Interviewer: The target is a PilT protein domain protein: MRVLIDTHALIWFCEGNPSLSATARAAMEDAANERCVSHASAWEVAIKLSLGKLQIQGGYQMLFPGVLDANGFALLPPSVAHYQALIPLPRHHGDPFDRLIIAQAQVEGLTIVTCDTAFAAYGVPLLW

The starting minibinder is: MVTLKEYYERVEKLKKEIAELLKKEGLSVRTEFDGEKNFAEIFEGDKQLMIERGSTAEEALKKLLKVVKEMLQ

The predicted pose of the binder on its target:
């Protein structure tokens, strides 16, 4: 299975937070899966740190790339194709980070690991 | 599964291990990230004495530890 992990799922995983569903945790822990994290999530985390809304002991590099590497997660950079797919994306979801994640999943054929039911309107496969 | 807490603890344990081997006052073991590579460094005050690099903080520190152990043979 090829999955794209959304920002909340990533944060909950890294915290060991029980809000991450058992199904999502199993998919993220399964080394047979190709497990991706978007640069959109990397950017959103940096913004939250800058605003004081998130704390990472030891600094940003403990997560990007430290924890990603330790868990075998690949960082997925945006491409022009992803931005092109973003432009006509219906406005069911307004969050620019989530809109890029949806576009990347559509172009790359990825299943999104998310509890956000608003993603369902885009017809991408979801996992929770 | 490796959490942020567990990863941070791995990094701090490596720093402590290097410091224990060196047994010299005024030395500090640091990690830095330039957006591409992680660095593990030994400083005496503001003077950099040693540096190793890796894709992660843990990798850079493991390389530094190996070099320190070899120097102390």
């Amino acid at each position: 299975m090829r999955v794209l992990i959304d920002t909340h799922a990533l944060i909950w995983f890294c915290e060991g937070n029980p809000s991450l569903s058992a199904t999502a945790r199993a998919a993220m822990e399964d080394a047979a899966n190709e497990r991706c994290v978007s640069h959109a999530s990397a950017w959103e985390v940096a913004i939250k740190l800058s605003l004081g809304k998130l704390q990472i002991q030891g600094g940003y590099q403990m997560l990007f790339p430290g924890v990603l590497d330790a868990n075998g997660f690949a960082l997925l950079p945006p491409s022009v194709a992803h931005y092109q797919a973003l432009i006509p994306l219906p406005r069911h979801h307004g969050d620019p980070f989530d809109r890029l994640i949806i576009a990347q999943a559509q172009v790359e054929g990825l299943t999104i690991v998310t509890c956000d039911t608003a993603f369902a309107a885009y017809g991408v496969p979801l996992l929770w | 599964m490796v959490t942020l807490k567990e990863y941070y603890e791995r990094v701090e344990k490596l720093k402590k291990e290097i410091a224990e081997l060196l047994k010299k006052e005024g030395l500090s073991v640091r990690t830095e990230f330039d957006g591409e590579k992680n660095f593990a460094e030994i400083f005496e005050g503001d003077k950099q004495l040693m540096i190793e690099r890796g894709s992660t903080a843990e990798e850079a520190l493991k390389k530094l530890l190996k070099v320190v152990k070899e120097m102390l043979q």

Designer: Every structure and outcome here is computed, with no lab measurement behind it.

Interviewer: Give me a call on the binder edit N38S: keep, cut, or indifferent?

Designer: Cut; predicted binding worsens sharply. Asn38, on the binder's second strand, only grazes target Gln61 and Pro65. With the shorter serine, the binder cannot be placed reliably on the target. Such faint contacts don't explain so large a loss.

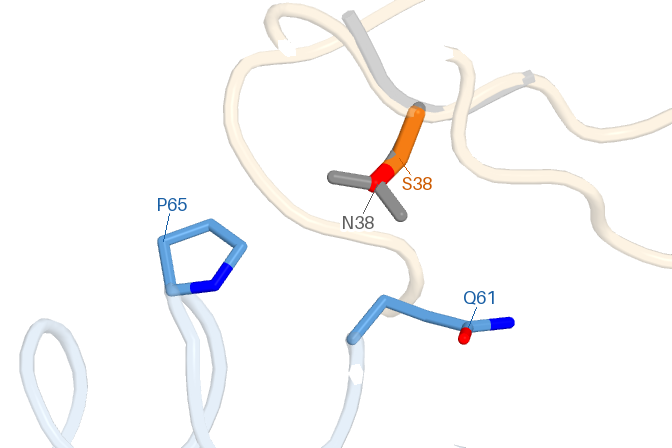
N38S laid onto the parent's pose near target Gln61 and Pro65, with the old side chain gray, the new one orange and target residues blue. The close-ups each come from a single predicted structure, whose polar contacts are dashed; the text goes by what most predictions agree on, which may be fewer bonds.

Interviewer: Does the Y8R+A40V variant show enhanced affinity over the parent?

Designer: No, predicted affinity is diminished. Tyr8, in the binder's first helix, rests against target Gln57 and Gly58, while Ala40, on its second strand, has no consistent contact. The variant's pose is uncertain. Arginine may suit that target loop less well than a flat aromatic ring, but either edit could be responsible.

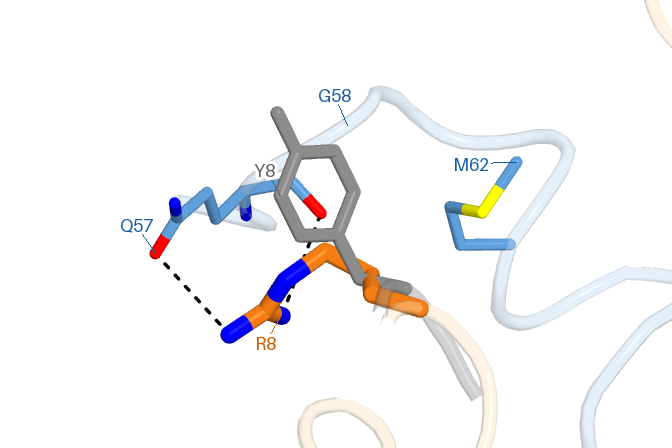
Y8R beside target Gln57, Gly58 and Met62.

Interviewer: Rate L4S+Y7L: helps, hurts, or neutral?

Designer: It hurts badly in the prediction, leaving no dependable pose. Both positions lie in the binder's first helix. Leu4 nestles among target Cys14, Ile56, Met62, Leu63 and Val67, with a backbone-to-backbone hydrogen bond to Cys14. Binder Tyr7 covers target Met62, Gly66, Val67 and Ala70. A small polar serine and a shorter leucine probably leave this hydrophobic patch poorly filled.

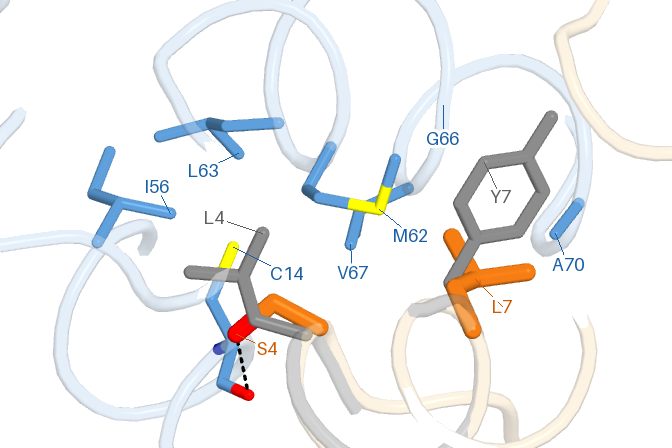
L4S+Y7L among target Cys14, Ile56, Met62, Leu63, Gly66, Val67 and Ala70.

Interviewer: Predict the outcome of Y7A on complex formation with the target.

Designer: Complex formation is predicted to be strongly disfavoured. Alanine removes the binder ring that lies along the target helix from Met62 to Ala70, and no clear docking emerges. Target Gly66 and Ala70 are small, so they plausibly form a shallow hollow that takes a broad side chain to fill.

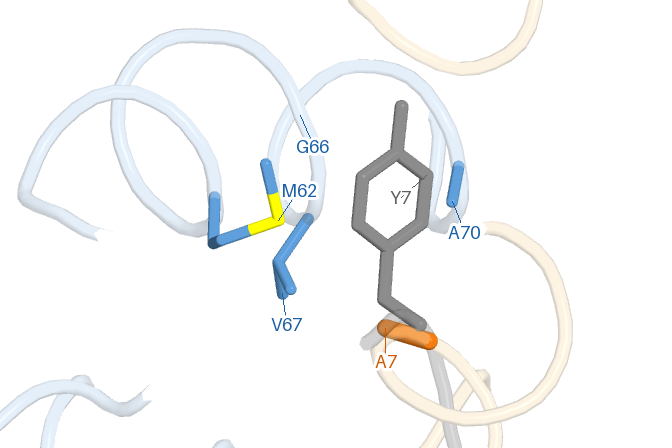
Y7A laid onto the parent's pose, facing target Met62, Gly66, Val67 and Ala70.

Interviewer: Can you tell me whether L4Y+V11I damages the interface?

Designer: Yes, binding is expected to suffer. Binder Leu4 occupies the hydrophobic patch, and Val11, further along the same helix, touches target Met62. Both edits add bulk, and tyrosine may be too large or polar for leucine's place. The new contacts are unresolved, though, and the two effects can't be separated.

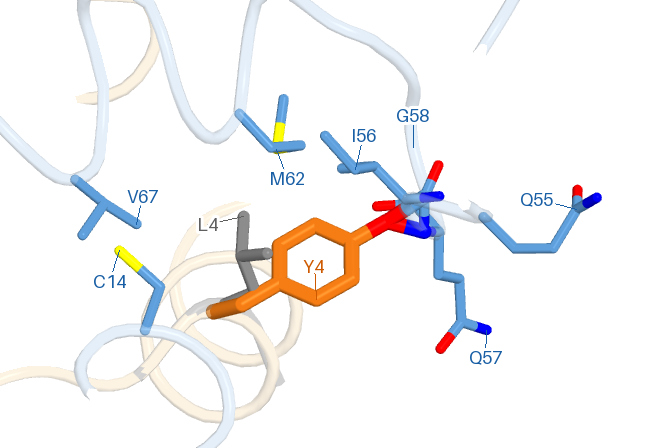
L4Y surrounded by target Cys14, Ile56, Met62 and Val67.

Interviewer: Is the F33I variant a stronger binder?

Designer: No, it's predicted to be weaker. Phe33, on the binder's first strand, leans on target Gln61, and isoleucine does too. A branched side chain may cover the glutamine less well than a ring in this parent, but the contacts show no clear cause.

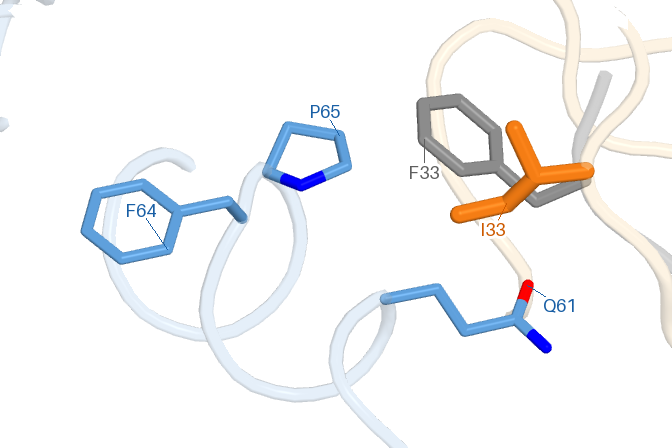
F33I near target Gln61, Phe64 and Pro65.

Interviewer: Your call on L4W+Y8T: keep, cut, or indifferent?

Designer: Cut; modelled binding is far worse, with no trustworthy placement. Tryptophan may crowd the space binder Leu4 fills between target Cys14 and Val67, while threonine may fall short of target Gln57 and Gly58, which the tyrosine reaches. Either could matter. The starting design remains the parent.

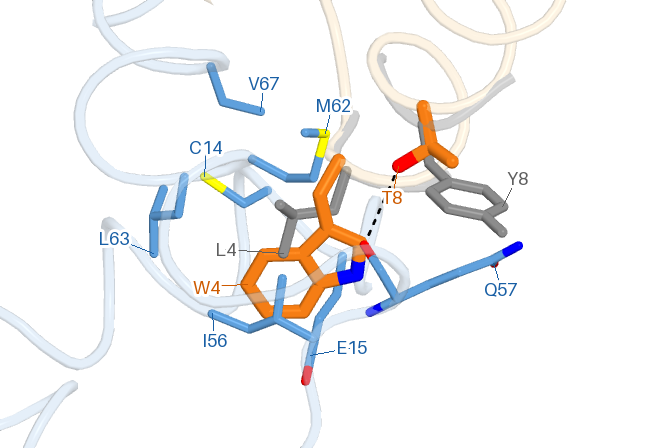
L4W+Y8T with target Cys14, Ile56, Gln57, Met62, Leu63 and Val67.

Interviewer: Does K23G+A57P show enhanced affinity over the parent?

Designer: Yes, predicted affinity is enhanced, and this variant becomes the parent. Ala57, in the binder's second helix, merely brushes target Met62, whereas proline sits against both Gln61 and Met62. Its ring adds nonpolar surface and may stiffen the backbone, although neighbouring binder Thr56 loses touch with target Gly66. Binder loop position 23 has no stable contact as lysine or glycine. Proline seems the likelier contributor, but this pair alone can't establish that.

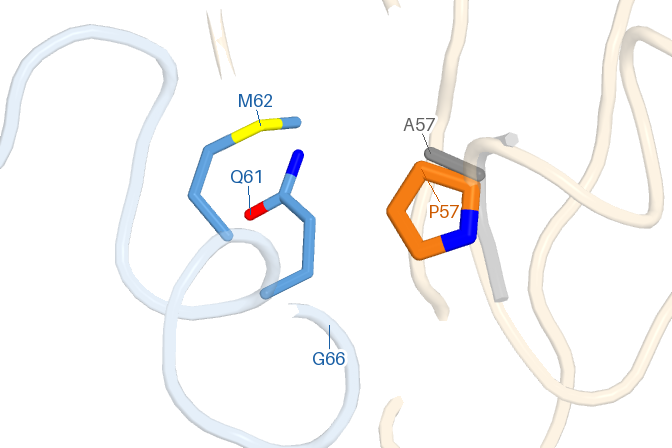
A57P beside target Gln61, Met62 and Gly66.

Interviewer: How do you rate T3I: helps, hurts, or neutral?

Designer: It's predicted to hurt greatly. Thr3, in the binder's opening loop, contacts target Cys14, and with isoleucine the docking becomes uncertain. A threonine just before a helix often caps it through its hydroxyl, which isoleucine lacks. Losing such a cap might unsettle binder Leu4, though that is an inference.

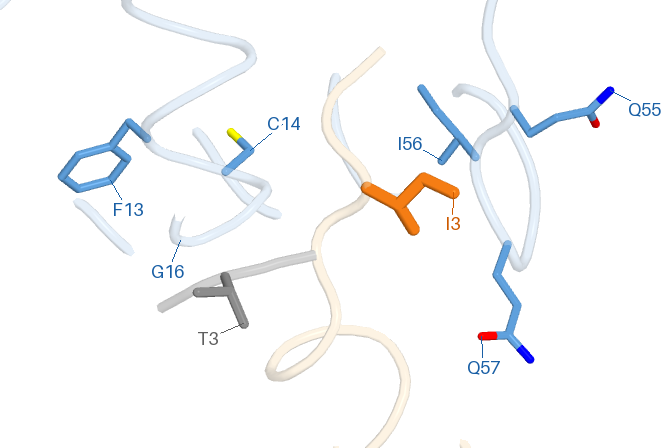
T3I laid onto the parent's pose near target Phe13, Cys14, Gly16 and Ile56.

Interviewer: What do you predict for complex formation with F33I on this parent?

Designer: It's predicted to be essentially unaffected, so the edit isn't carried forward. Packing against target Gln61 gives way to a backbone hydrogen bond with it. Meanwhile, binder Met1 loses contact with target Arg25, and binder Thr3 with target Cys14. These changes may offset each other. The same edit is unfavourable in the starting design, so its surroundings appear to matter.

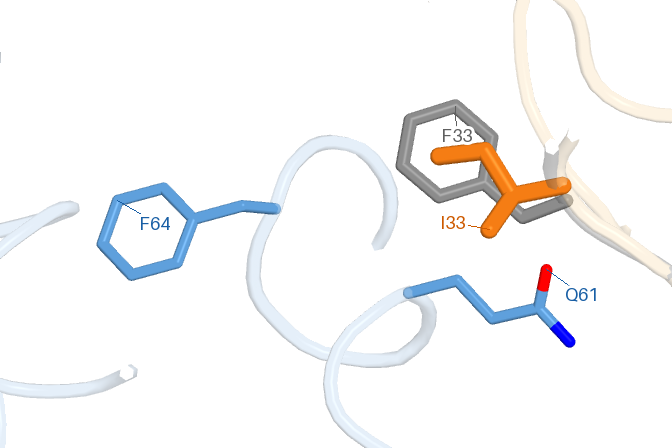
F33I beside target Gln61 and Phe64.

Interviewer: Would Y8Q damage the interface?

Designer: Yes, predicted binding suffers. Glutamine still touches target Gln57, hydrogen-bonds to its backbone and reaches target Met62, but it gives up the tyrosine's contact with target Gly58. Glycine leaves the backbone exposed for a ring to lie on, and a hydrogen bond from a flexible side chain may not repay that loss.

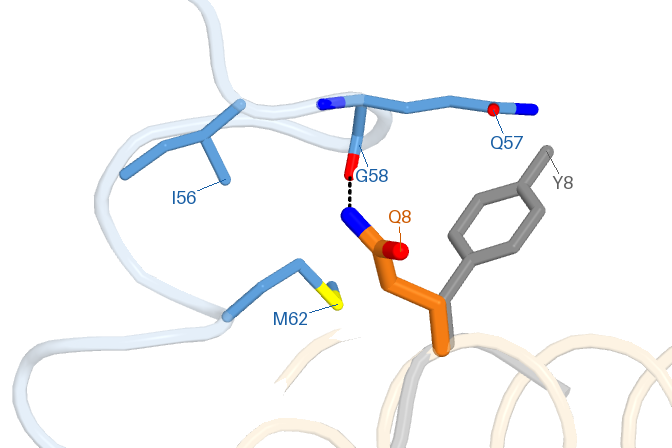
Y8Q with target Ile56, Gln57, Gly58 and Met62.

Interviewer: Is the T56A variant a stronger binder?

Designer: Yes, it's predicted to be stronger, and it becomes the parent. In this binder loop, alanine keeps threonine's contacts with target Pro65 and Asp69. The gains come elsewhere: binder Thr31 hydrogen-bonds to target Gln61, binder Ser55 does so to target Asp69, and binder Asn38 settles against target Pro65. Binder Met1 and Phe33 let go of target Arg25 and Gln61, respectively. The smaller side chain may let this region seat more closely.

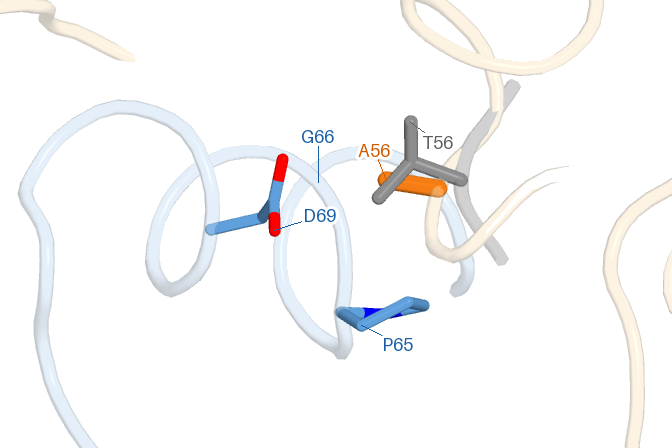
T56A facing target Pro65, Gly66 and Asp69.

Interviewer: Give me a call on V2I: keep, cut, or indifferent?

Designer: Indifferent; computed binding is flat, so valine stays. Either residue in the binder's opening loop touches target Ala70 and makes a backbone hydrogen bond to target Asn71. The extra carbon seems to add nothing useful.

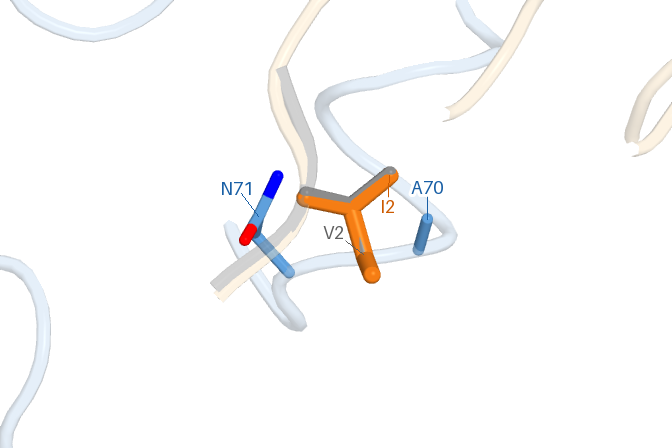
V2I next to target Ala70 and Asn71.

Interviewer: Does P57V enhance affinity over the parent?

Designer: No, modelled affinity is diminished. Valine retains proline's contact with target Met62 but not Gln61. Binder Phe33 and Asn38 now meet that glutamine, yet Asn38 leaves target Pro65, and the hydrogen bonds from binder Thr31 and Ser55 disappear. Proline's rigidity may be what aligns those neighbours.

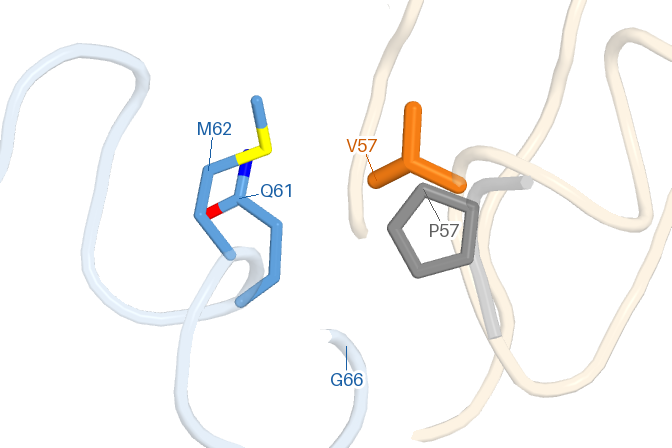
P57V near target Gln61, Met62 and Gly66.

Interviewer: Rate P57I: helps, hurts, or neutral?

Designer: It hurts predicted binding. Isoleucine holds on to target Gln61 but loses Met62. Binder Asn38 and Ala56 both come away from target Pro65, and binder Ser55 loses its bond to target Asp69. Hydrophobic bulk apparently can't substitute for proline's shape.

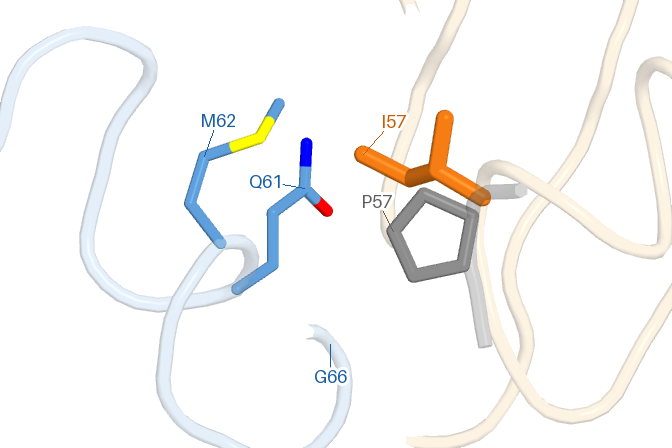
P57I near target Gln61, Met62 and Gly66.

Interviewer: Predict the effect of P57A on complex formation.

Designer: It's predicted to be disfavoured. Alanine only skims target Met62 and misses Gln61. Binder Phe33 regains that glutamine, but binder Thr31 loses its hydrogen bond to it, and binder Asn38 leaves target Pro65. Because binder Gly23 stays in place, this reversal isolates the proline and supports a contribution of its own.

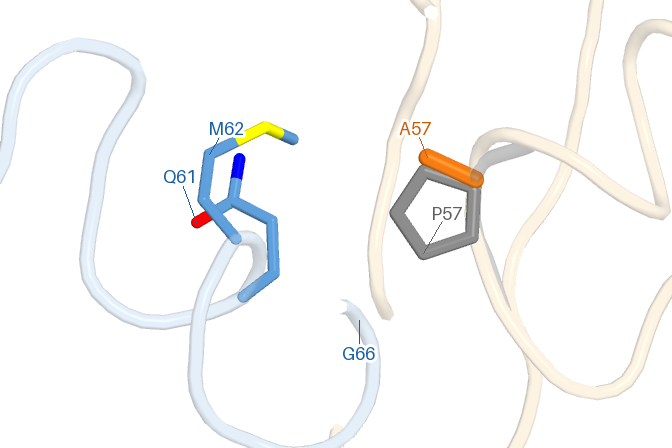
P57A near target Gln61, Met62 and Gly66.

Interviewer: Can you tell me whether V2Y damages the interface?

Designer: Yes, binding is expected to suffer. Like valine, tyrosine lies against target Ala70 and keeps the backbone hydrogen bond to target Asn71, so the contacts don't account for the drop. A large ring may simply fit this loop less comfortably than valine or isoleucine.

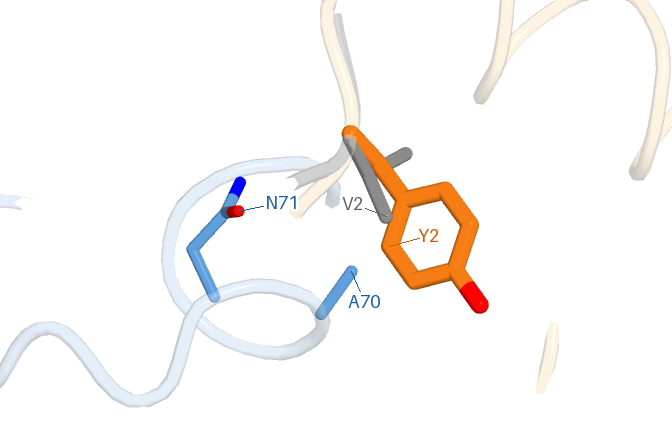
V2Y next to target Ala70 and Asn71.

Interviewer: On the current parent, does N38S make a stronger binder?

Designer: Yes, it's predicted to be much stronger, and the edit is kept. Asparagine rests on target Pro65, while serine hardly reaches it. Binder Phe33 now lies against target Phe64 and Pro65, and binder Thr31 adds a backbone hydrogen bond to target Gln61. Shortening the side chain may let the neighbouring strand approach. Since this edit is strongly unfavourable in the starting design, that room presumably helps only once the earlier edits have reseated the region.

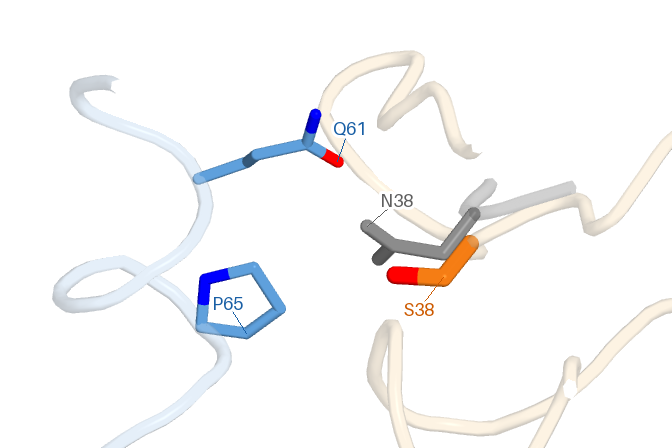
N38S beside target Gln61 and Pro65.

Interviewer: Which design is best overall?

Designer: The one carrying K23G+N38S+T56A+A57P, which is predicted to bind far better than the start, with a confidently modelled interface: MVTLKEYYERVEKLKKEIAELLGKEGLSVRTEFDGEKSFAEIFEGDKQLMIERGSAPEEALKKLLKVVKEMLQ

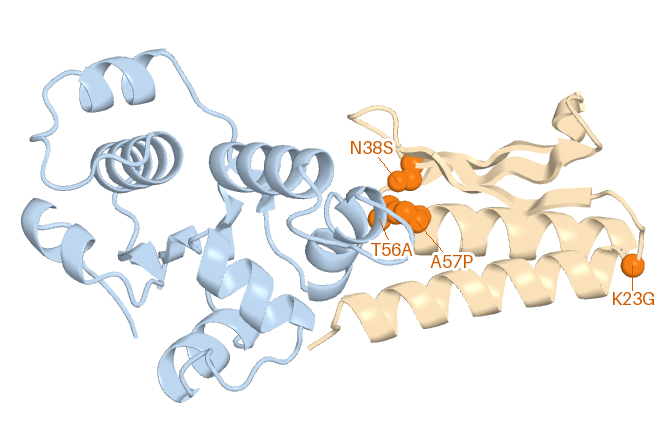
The whole final complex, with the target pale blue, the binder pale orange and side chains that differ from the start as orange spheres.

Interviewer: What does this target want from a binder?

Designer: The predictions favour a hydrophobic anchor on the binder's first helix: Leu4 among target Cys14, Ile56, Met62, Leu63 and Val67, and aromatic rings at binder positions 7 and 8, over target Gly66 and Gly58 respectively. Binder Val11 adds contact with target Met62. In the binder's opening loop, they favour valine or isoleucine at 2 and threonine at 3.

Around target Gln61, Pro65 and Asp69, they favour compact binder residues: a rigid proline at 57, alanine at 56 and, with those present, serine at 38. In that arrangement, binder Phe33 meets target Phe64 and Pro65, while binder Thr31 and Ser55 hydrogen-bond to target Gln61 and Asp69. Binder Glu59 sits near target Asp69, a possible repulsion that no variant tests.

They argue against removing the binder's rings at 7 or 8, placing tyrosine at 2 or isoleucine at 3, or replacing Pro57. Every variant that changes binder Leu4 also fares worse, though always alongside a second edit.